# Recognizing a mixed acidic and nonpolar surface with an antibody Fv

A surface that mixes glutamates with exposed nonpolar side chains makes conflicting demands on a binder. Hydrophobic groups gain from being covered, whereas carboxylates are costly to take out of water unless they receive polar partners. This was the problem posed by a site on a D-isomer specific 2-hydroxyacid dehydrogenase catalytic domain-containing protein, formed mainly by two helices, a strand and the start of the chain. All structures and binding effects described here were predicted by computation, and none was measured.

The target sequence, possibly one domain of the protein: MTKILANDGISNSGIAALETAGFEVLTTKVAQEQLTNFINENNIRALLVRSATKVPKEVINACPNLKLIGRGGVGMDNIDVAYAKEKGLYVINTPAASSESVAELVFAHLFSGVR

The starting antibody Fv: VH: QVQLQESGAELVRPGASVKLSCKASGYTSTNFVINWVKQRPGQGLEWIGNINFEDGRTNYNQKFKDKATLTVDKSSNTAYIQLSSPTSEDSAVYYCTRRIDENTYWGQGTTLTVSA VL: DIQLTQSPALMSASPGEKVTMTCSASSSIGGVYWYQQKPRSSPKPWIYLTSNLLSGVPARFSGSGSGTSYSLTISSMEAEDAATYYCQQISGPGLTFGGGTKLELK

Computed backbone of the complex, before any changes:
């Protein structure tokens, strides 16, 4: 079952939508210095953050099985977006979208056409 | 492999509370949800609600909030649906279902008949 | 609040005919699942993300669509394809199903 880490919190409706879409949702607040170890040990496929968690190129390089980074709220300066895209990761931002729309976008990006 | 085994067919009188079961197997984590779906004879599929096995969190279709109660027993790997004050409109097949990534697993269904 | 309307509710086809059925959403959605259900059996997942066939689904099946309009197509009807087909919205806190299209062998 595909695992998602929501490291900076997520609404109850967001958890419900992701779970109904068939994901396992982890809401543990993982410290920045432990983030890559947690992602790799738990085989996290998607990382959802707000502003508090940093996702620089060092994190992206250390997590080869991470496929998606999602940013809730406005702005994405805590994520090296250009590098993530160069490495084939999906990067989504949902400042106006509902929690249900976030679950739909995550599912579509992880399971669209390419095995 | 993932399996959902539902309890056998039930015949009850109106008003007699009934509890149907769904035993889940083939998983390594309890952090997943089981959905319950109703299908009346000759009719479509209707979502009742779901429950997370790990913490017992529930989400209900508002239509069923006063009719159905979802519970889990982690020690037996079993989810339950209890129907309060059954009427003939509650006569249906009840499915438990679980989505894992792109796939959806369904129990075989439990037929409930509420006879006058 | 999304409603899925399937059309037609009932149809029939002879072996070898092309079959197309539709699923319309009351507002734009990101995709659908399709399920096949035969009498006395639980629904089987058939197509995910609008167009991707689940394992074991015959290649004569296809799905397409976007926004508010989606379809399932069988390129050449076979007797085993007689069943009821349901669409389901991909997203949402619960499961939203269409009313079904019953496909009979003519």
């Amino acid at each position: 079952m595909t695992k998602i880490l929501a490291n900076d919190g997520i609404s109850n409706s967001g958890i419900a939508a992701l779970e109904t879409a068939g994901f396992e949702v982890l809401t543990t607040k993982v410290a920045q210095e432990q983030l890559t170890n947690f992602i790799n040990e738990n085989n996290i496929r998607a990382l959802l953050v707000r502003s508090a968690t940093k996702v620089p190129k060092e994190v992206i390089n250390a997590c080869p099985n991470l496929k998606l980074i999602g940013r809730g709220g406005v702005g994405m300066d805590n994520i090296d977006v250009a590098y993530a895209k160069e490495k084939g990761l999906y990067v989504i931002n949902t400042p106006a979208a509902s929690s249900e729309s976030v679950a739909e976008l995550v599912f579509a990006h992880l399971f669209s056409g390419v095995r | 492999q993932v399996q959902l085994q539902e309890s056998g067919a039930e015949l009850v009188r109106p008003g007699a509370s009934v509890k149907l079961s769904c035993k889940a197997s083939g998983y390594t984590s309890t952090n997943f949800v089981i959905n319950w779906v109703k299908q009346r004879p000759g009719q479509g599929l209707e979502w009742i609600g779901n429950i997370n096995f790990e913490d017992g969190r529930t989400n209900y279709n508002q239509k069923f909030k006063d009719k159905a109660t979802l519970t889990v027993d982690k020690s037996s790997n079993t989810a339950y649906i209890q129907l309060s004050s059954p009427t003939s409109e509650d006569s249906a097949v009840y499915y438990c279902t679980r989505r894992i990534d792109e796939n959806t697993y369904w129990g075989q269904g439990t037929t409930l008949t509420v006879s006058a | 609040d999304i409603q899925l309307t399937q059309s037609p509710a009932l149809m029939s086809a002879s072996p070898g005919e092309k079959v197309t059925m539709t699923c319309s959403a009351s507002s734009s959605i990101g995709g659908v699942y399709w399920y096949q259900q035969k009498p006395r059996s639980s629904p089987k997942p058939w197509i995910y993300l609008t167009s991707n066939l689940l394992s074991g689904v015959p290649a004569r099946f296809s799905g397409s669509g976007s926004g508010t309009s989606y379809s399932l197509t069988i390129s050449s009807m076979e007797a085993e394809d007689a069943a009821t087909y349901y669409c389901q919205q991909i997203s949402g806190p619960g499961l939203t199903f269409g009313g079904g299209t019953k496909l009979e062998l003519k």

Numbering is sequential along each chain and follows no antibody convention. Binder residues are marked heavy or light, and all others belong to the target. Each mutant was compared with the baseline, the best design up to that point.

In the starting model, the heavy chain met target M1 and T2, the helical residues E19 and T20, and the strand at E24 and V25. The light chain lay mainly along the helix bearing E100, E104, F107 and F111.

## The light-chain loops and the edge of CDR-H2

The first mutant, light G30->L with light S91->A, was favored by the calculation and became the baseline. In CDR-L1, glycine had offered only a backbone hydrogen bond to target E104. Leucine kept that bond and also lay against E104 and L105. In CDR-L3, serine had rested on E104, and alanine reached A103 as well. Better nonpolar coverage of the helix probably outweighed the loss of a hydrogen bond from heavy R99 to the T20 backbone, although neither edit could be credited alone.

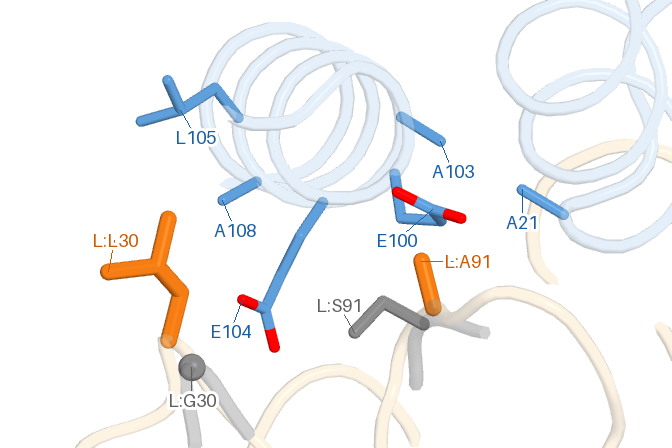
Light G30->L and light S91->A near target A103, E104 and L105, with old side chains in gray, new ones in orange and target residues in blue. Here and below, any dashes link polar atoms that lie close in one sampled model; some don't hold up in repeat predictions, and the text doesn't count them.

Heavy N59->K left the prediction about level, and the baseline stood. This CDR-H2 asparagine had only grazed target A16, and lysine found no lasting partner. A positive charge apparently offered little without a carboxylate to pair with.

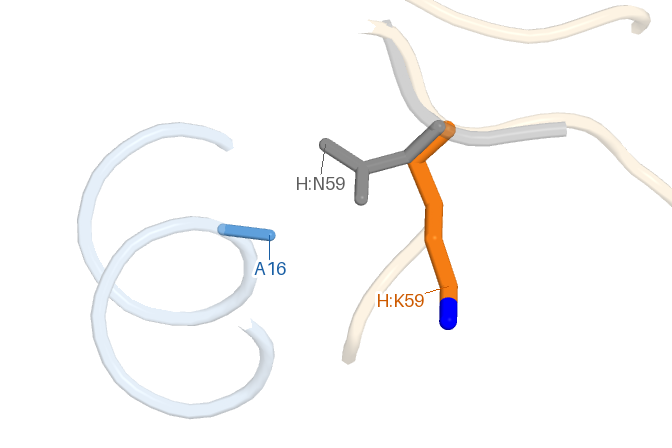
Heavy N59->K beside target A16.

## The surroundings of target M1, E19 and F107

Heavy F32->N together with light A91->S was strongly disfavored. The CDR-H1 phenylalanine had covered target M1, and the light-chain alanine had sat against A103 and E104. The mutant could not be placed on the target reliably, so its contacts were unknown. Both edits made a nonpolar contact more polar, but this pair alone could not show which mattered.

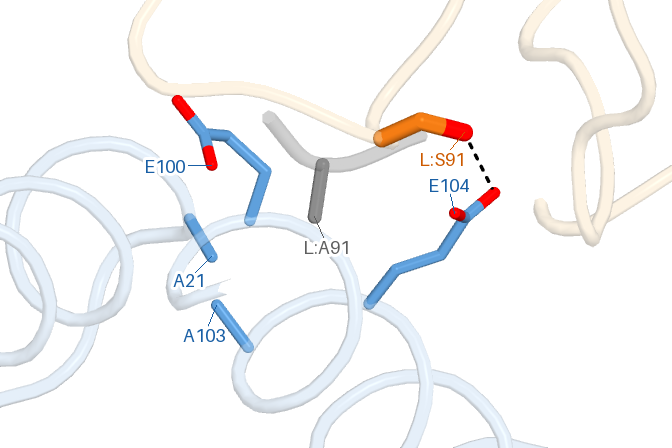
Light A91->S with target A21, E100, A103 and E104.

For heavy N50->K with light Y33->H, the calculation strongly disfavored the mutant. The CDR-H2 asparagine had hydrogen-bonded to target T20, and the CDR-L1 tyrosine had leaned on F107. Neither replacement held a steady contact, and the binder shifted. Heavy S29 and heavy N31 lost their hydrogen bonds to the strand, while heavy I100 left M1. A long, charged lysine may have fitted poorly in place of a compact amide, or histidine may have covered F107 too thinly.

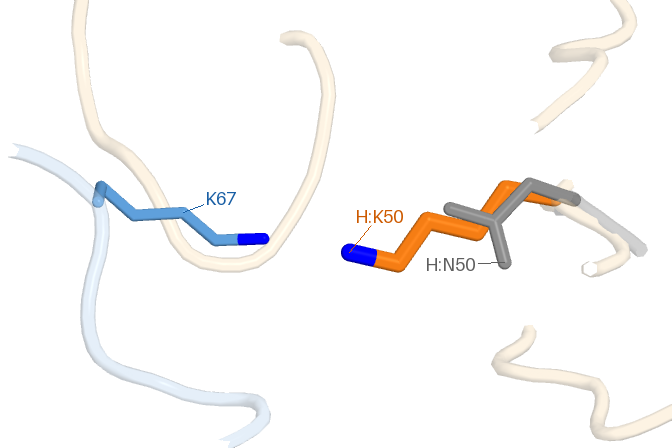
Heavy N50->K near target K67, with the old binder laid onto the new pose.

The edit heavy I100->L was neither favored nor disfavored, and it was not kept. Leucine touched target M1 from CDR-H3 as isoleucine had, suggesting that either branched hydrocarbon could serve. Neighboring heavy D101 lost hydrogen bonds to the backbones of T2 and G22, with no evident net cost.

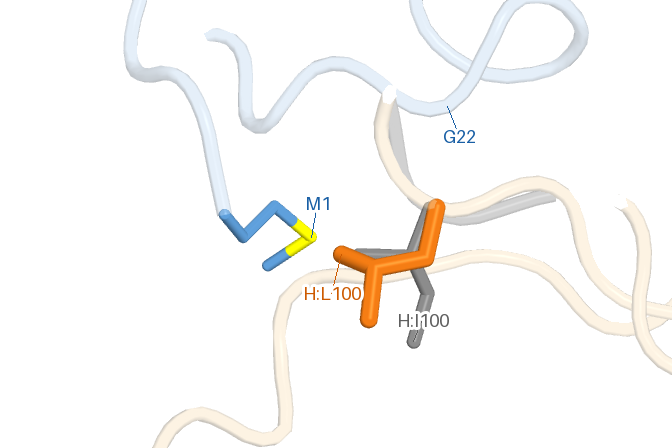
Heavy I100->L beside target M1 and G22.

Combining heavy R57->W with heavy I100->S gave a strongly disfavored mutant. The CDR-H2 arginine had formed a salt bridge with target E19, and the isoleucine had contacted M1. No dependable arrangement of the new complex emerged. Tryptophan could not supply the charge, nor serine the hydrocarbon surface, so either edit or both could have been responsible.

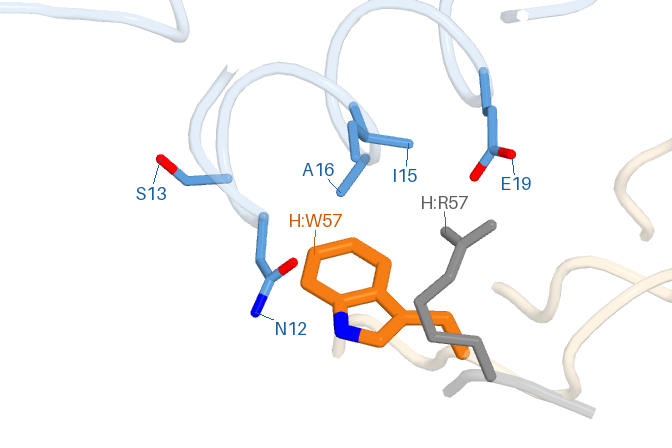
Heavy R57->W near target I15, A16 and E19, with the mutant laid onto the earlier design's pose.

Heavy S29->A with light Y33->R was also heavily disfavored. The CDR-H1 serine had hydrogen-bonded to target E24, and the tyrosine had lain against F107, but the mutant's placement was too uncertain to interpret. Alanine removed a hydroxyl, and arginine replaced an aromatic ring with a charge. Both mutants lacking light Y33 had thus fared badly, which hinted at a role for the ring, though each carried a second edit.

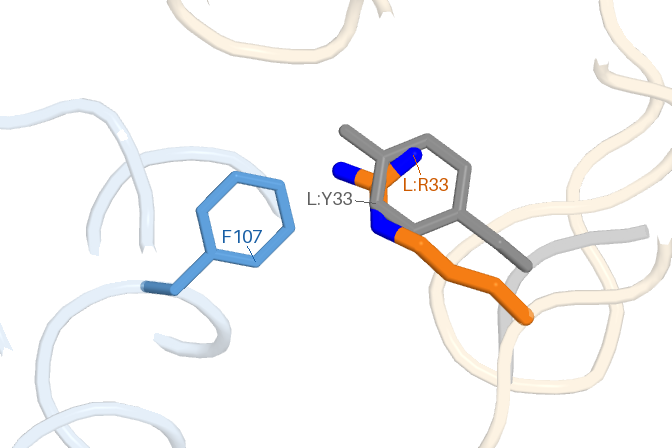
Light Y33->R beside target F107.

On its own, heavy F32->N was strongly disfavored by the calculation. Asparagine still touched target M1, and heavy Y27 joined it there, so mere contact was not enough. A small amide was probably a poor substitute for a broad aromatic face against methionine's polarizable side chain, and the ring may also have supported its own loop. This edit was sufficient to account for the earlier result with light A91->S, leaving the effect of that reversion unresolved.

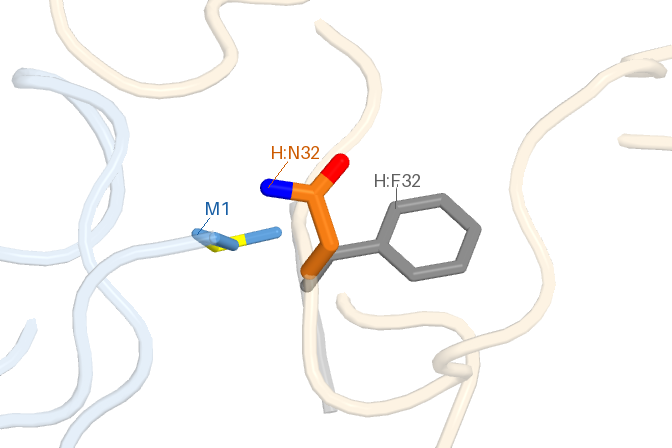
Heavy F32->N beside target M1.

## The phenylalanine-bearing helix and the strand

Heavy E102->Y was favored and joined the first two edits in the baseline. The CDR-H3 glutamate had rested against target F111, whereas tyrosine engaged both F107 and F111, one helical turn apart. The likely gain came from replacing a carboxylate, which prefers water, with a ring able to span the aromatic patch.

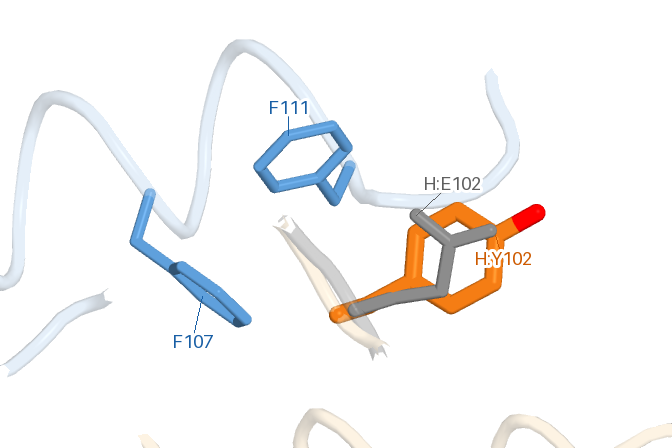
Heavy E102->Y with target F107 and F111.

Light G92->R made no appreciable difference and was not carried forward. The CDR-L3 glycine had brushed target A16, A17, T20 and E100. Arginine lay along E100 and formed a salt bridge with E104, so the contacts alone did not explain the outcome. The cost of desolvating and ordering a flexible charged side chain may have offset the attraction.

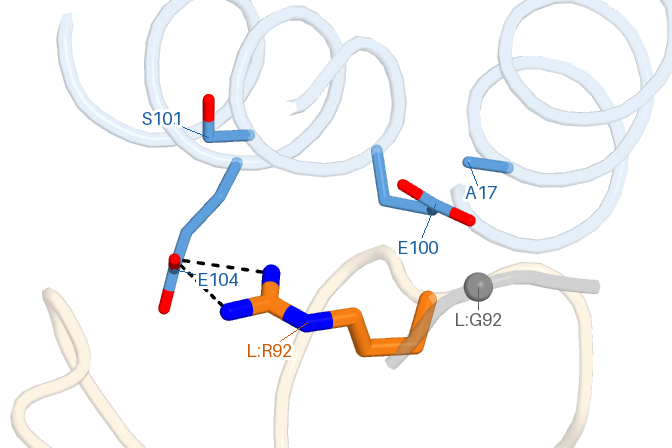
Light G92->R among target A17, E100, S101 and E104.

With heavy N31->G, the design was disfavored. The CDR-H1 asparagine had pressed against target E24 and hydrogen-bonded to the V25 backbone, while glycine made only a glancing contact with E19. An exposed strand backbone suits an amide partner, and removing that partner probably weakened the modelled attachment. Glycine may also have loosened the loop.

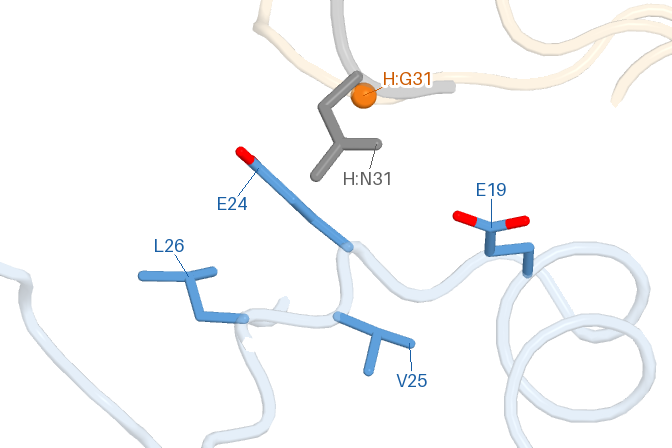
Heavy N31->G with target E19, E24, V25 and L26.

The pairing of light L30->F and light Y48->L was disfavored by the calculation. Phenylalanine still covered target E104 and L105 but lacked the backbone hydrogen bond to E104. In the framework, tyrosine had scarcely reached F111, and leucine met both F107 and F111. Heavy Y102 gained hydrogen bonds to the backbones of L110 and F111, and light N52 also reached F111. In exchange, heavy S29 lost its bond to E24 and heavy D101 left F111. Contacts were redistributed, with no clear sign of which edit caused the decline.

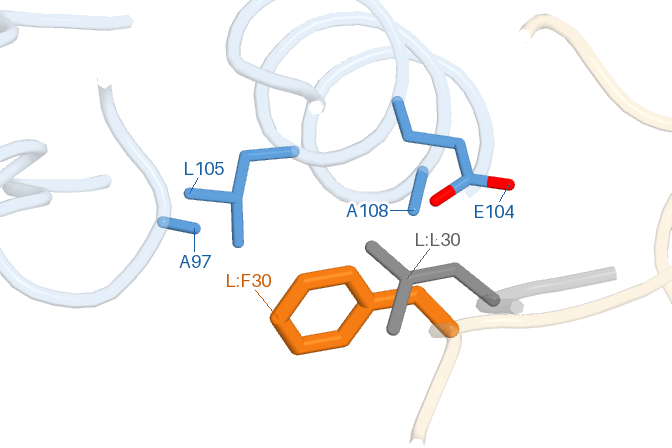
Light L30->F near target E104, L105 and A108.

## The target surface from S13 to G22

Heavy D55->K with light P93->T was favored, and both edits entered the baseline. The CDR-H2 aspartate had lacked a stable contact, and lysine only skimmed target T27. In CDR-L3, threonine preserved proline's backbone hydrogen bond to T20, settled against S13 and A17, and hydrogen-bonded to E100. Its methyl and hydroxyl groups seemed suited to this mixed surface. Heavy D101 also gained packing against T2, while light D1 came close to the like-charged E100, a possible liability. The contacts pointed toward threonine, but the edits were not tested separately.

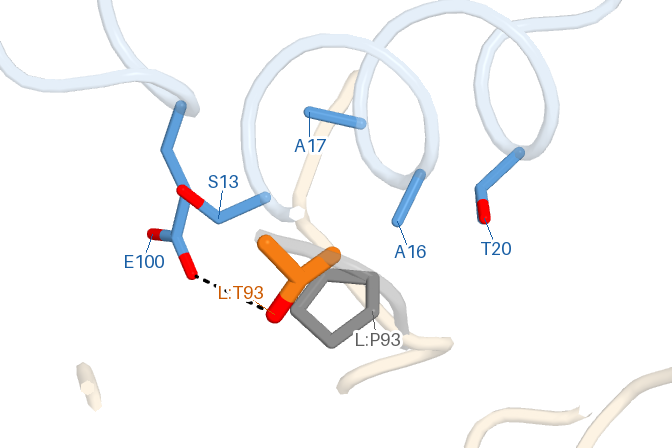
Light P93->T among target S13, A17, T20 and E100.

The single edit heavy N52->T was disfavored. The CDR-H2 asparagine had hydrogen-bonded to target E19, which the shorter, branched threonine hardly reached. The strand hydrogen bonds of heavy S29 and heavy N31 disappeared too, as did the contact of heavy I100 with M1. Heavy R99 gained a bond to the A21 backbone and, along with light Y33, packing against F107, evidently without compensating. The asparagine may have helped hold the heavy chain in register.

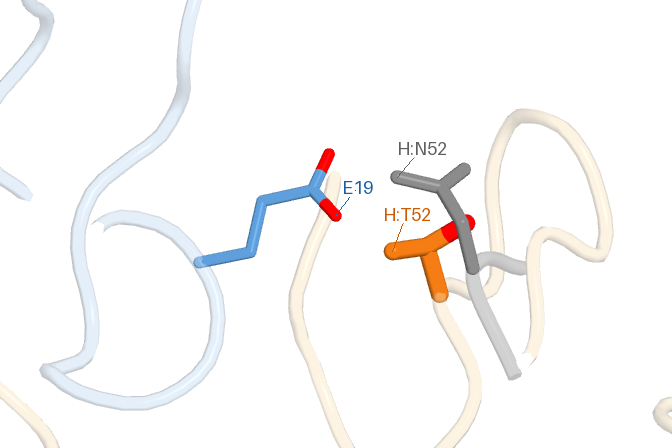
Heavy N52->T beside target E19.

Heavy R99->F with light A91->L was strongly disfavored by the calculation. The CDR-H3 arginine had spanned target A21 and G22, and phenylalanine retained only A21. Alanine had fitted against A103 and E104, whereas the larger leucine merely grazed E104. Heavy D101 lost its packing against T2 and its backbone bond with G22, and heavy Y102 left F107. A new salt bridge from heavy K55 to E19 did not make up for this, nor did contacts from light L49 to F111 and light I90 to A21. One or both replacements probably had a shape that displaced CDR-H3.

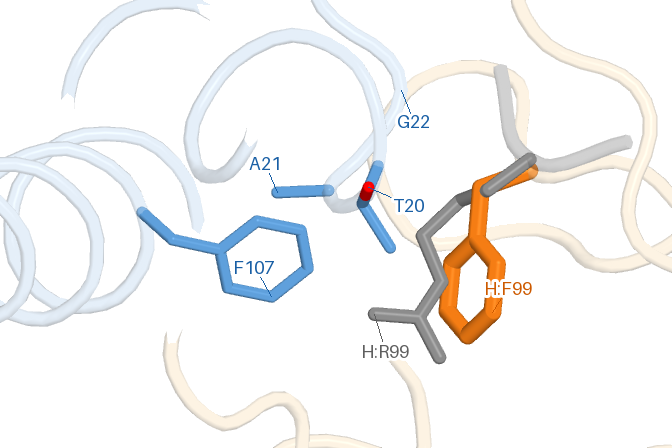
Heavy R99->F near target T20, A21, G22 and F107.

## The interface as a whole

The best design carried light G30->L, light S91->A, light P93->T, heavy D55->K and heavy E102->Y. The calculation strongly favored it over the start and modelled its interface with confidence.

The final sequence: VH: QVQLQESGAELVRPGASVKLSCKASGYTSTNFVINWVKQRPGQGLEWIGNINFEKGRTNYNQKFKDKATLTVDKSSNTAYIQLSSPTSEDSAVYYCTRRIDYNTYWGQGTTLTVSA VL: DIQLTQSPALMSASPGEKVTMTCSASSSILGVYWYQQKPRSSPKPWIYLTSNLLSGVPARFSGSGSGTSYSLTISSMEAEDAATYYCQQIAGTGLTFGGGTKLELK

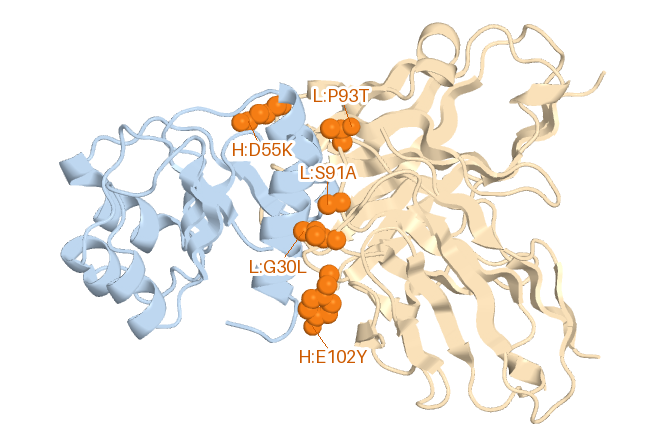
The final complex, with the target in pale blue, the binder in pale orange and side chains that differ from the start as orange spheres.

The predictions favored aromatic cover for the target's nonpolar groups, with heavy F32 on M1 and heavy Y102 across F107 and F111. They also favored amides at polar sites, with heavy N31 at the V25 backbone and heavy N52 at E19. Single edits supported all four choices, and another showed that heavy position 100 accepted isoleucine or leucine against M1.

Paired edits gave less specific support to leucine at light 30 against E104 and L105, a small alanine at light 91, and threonine at light 93 between the helices. The favored designs also kept the salt bridge from heavy R57 to E19, heavy R99 over A21 and G22, and the hydrogen-bonding side chains of heavy S29, heavy N50 and heavy D101. Light Y33 was retained, although it was not among the final contacts.

The predictions argued against trading the ring on M1 for a small polar group, shortening the hydrogen-bonding amides, or jointly placing large hydrophobic residues at heavy 99 and light 91. Added positive charge alone brought no computed gain at either position tested, even when it formed a salt bridge.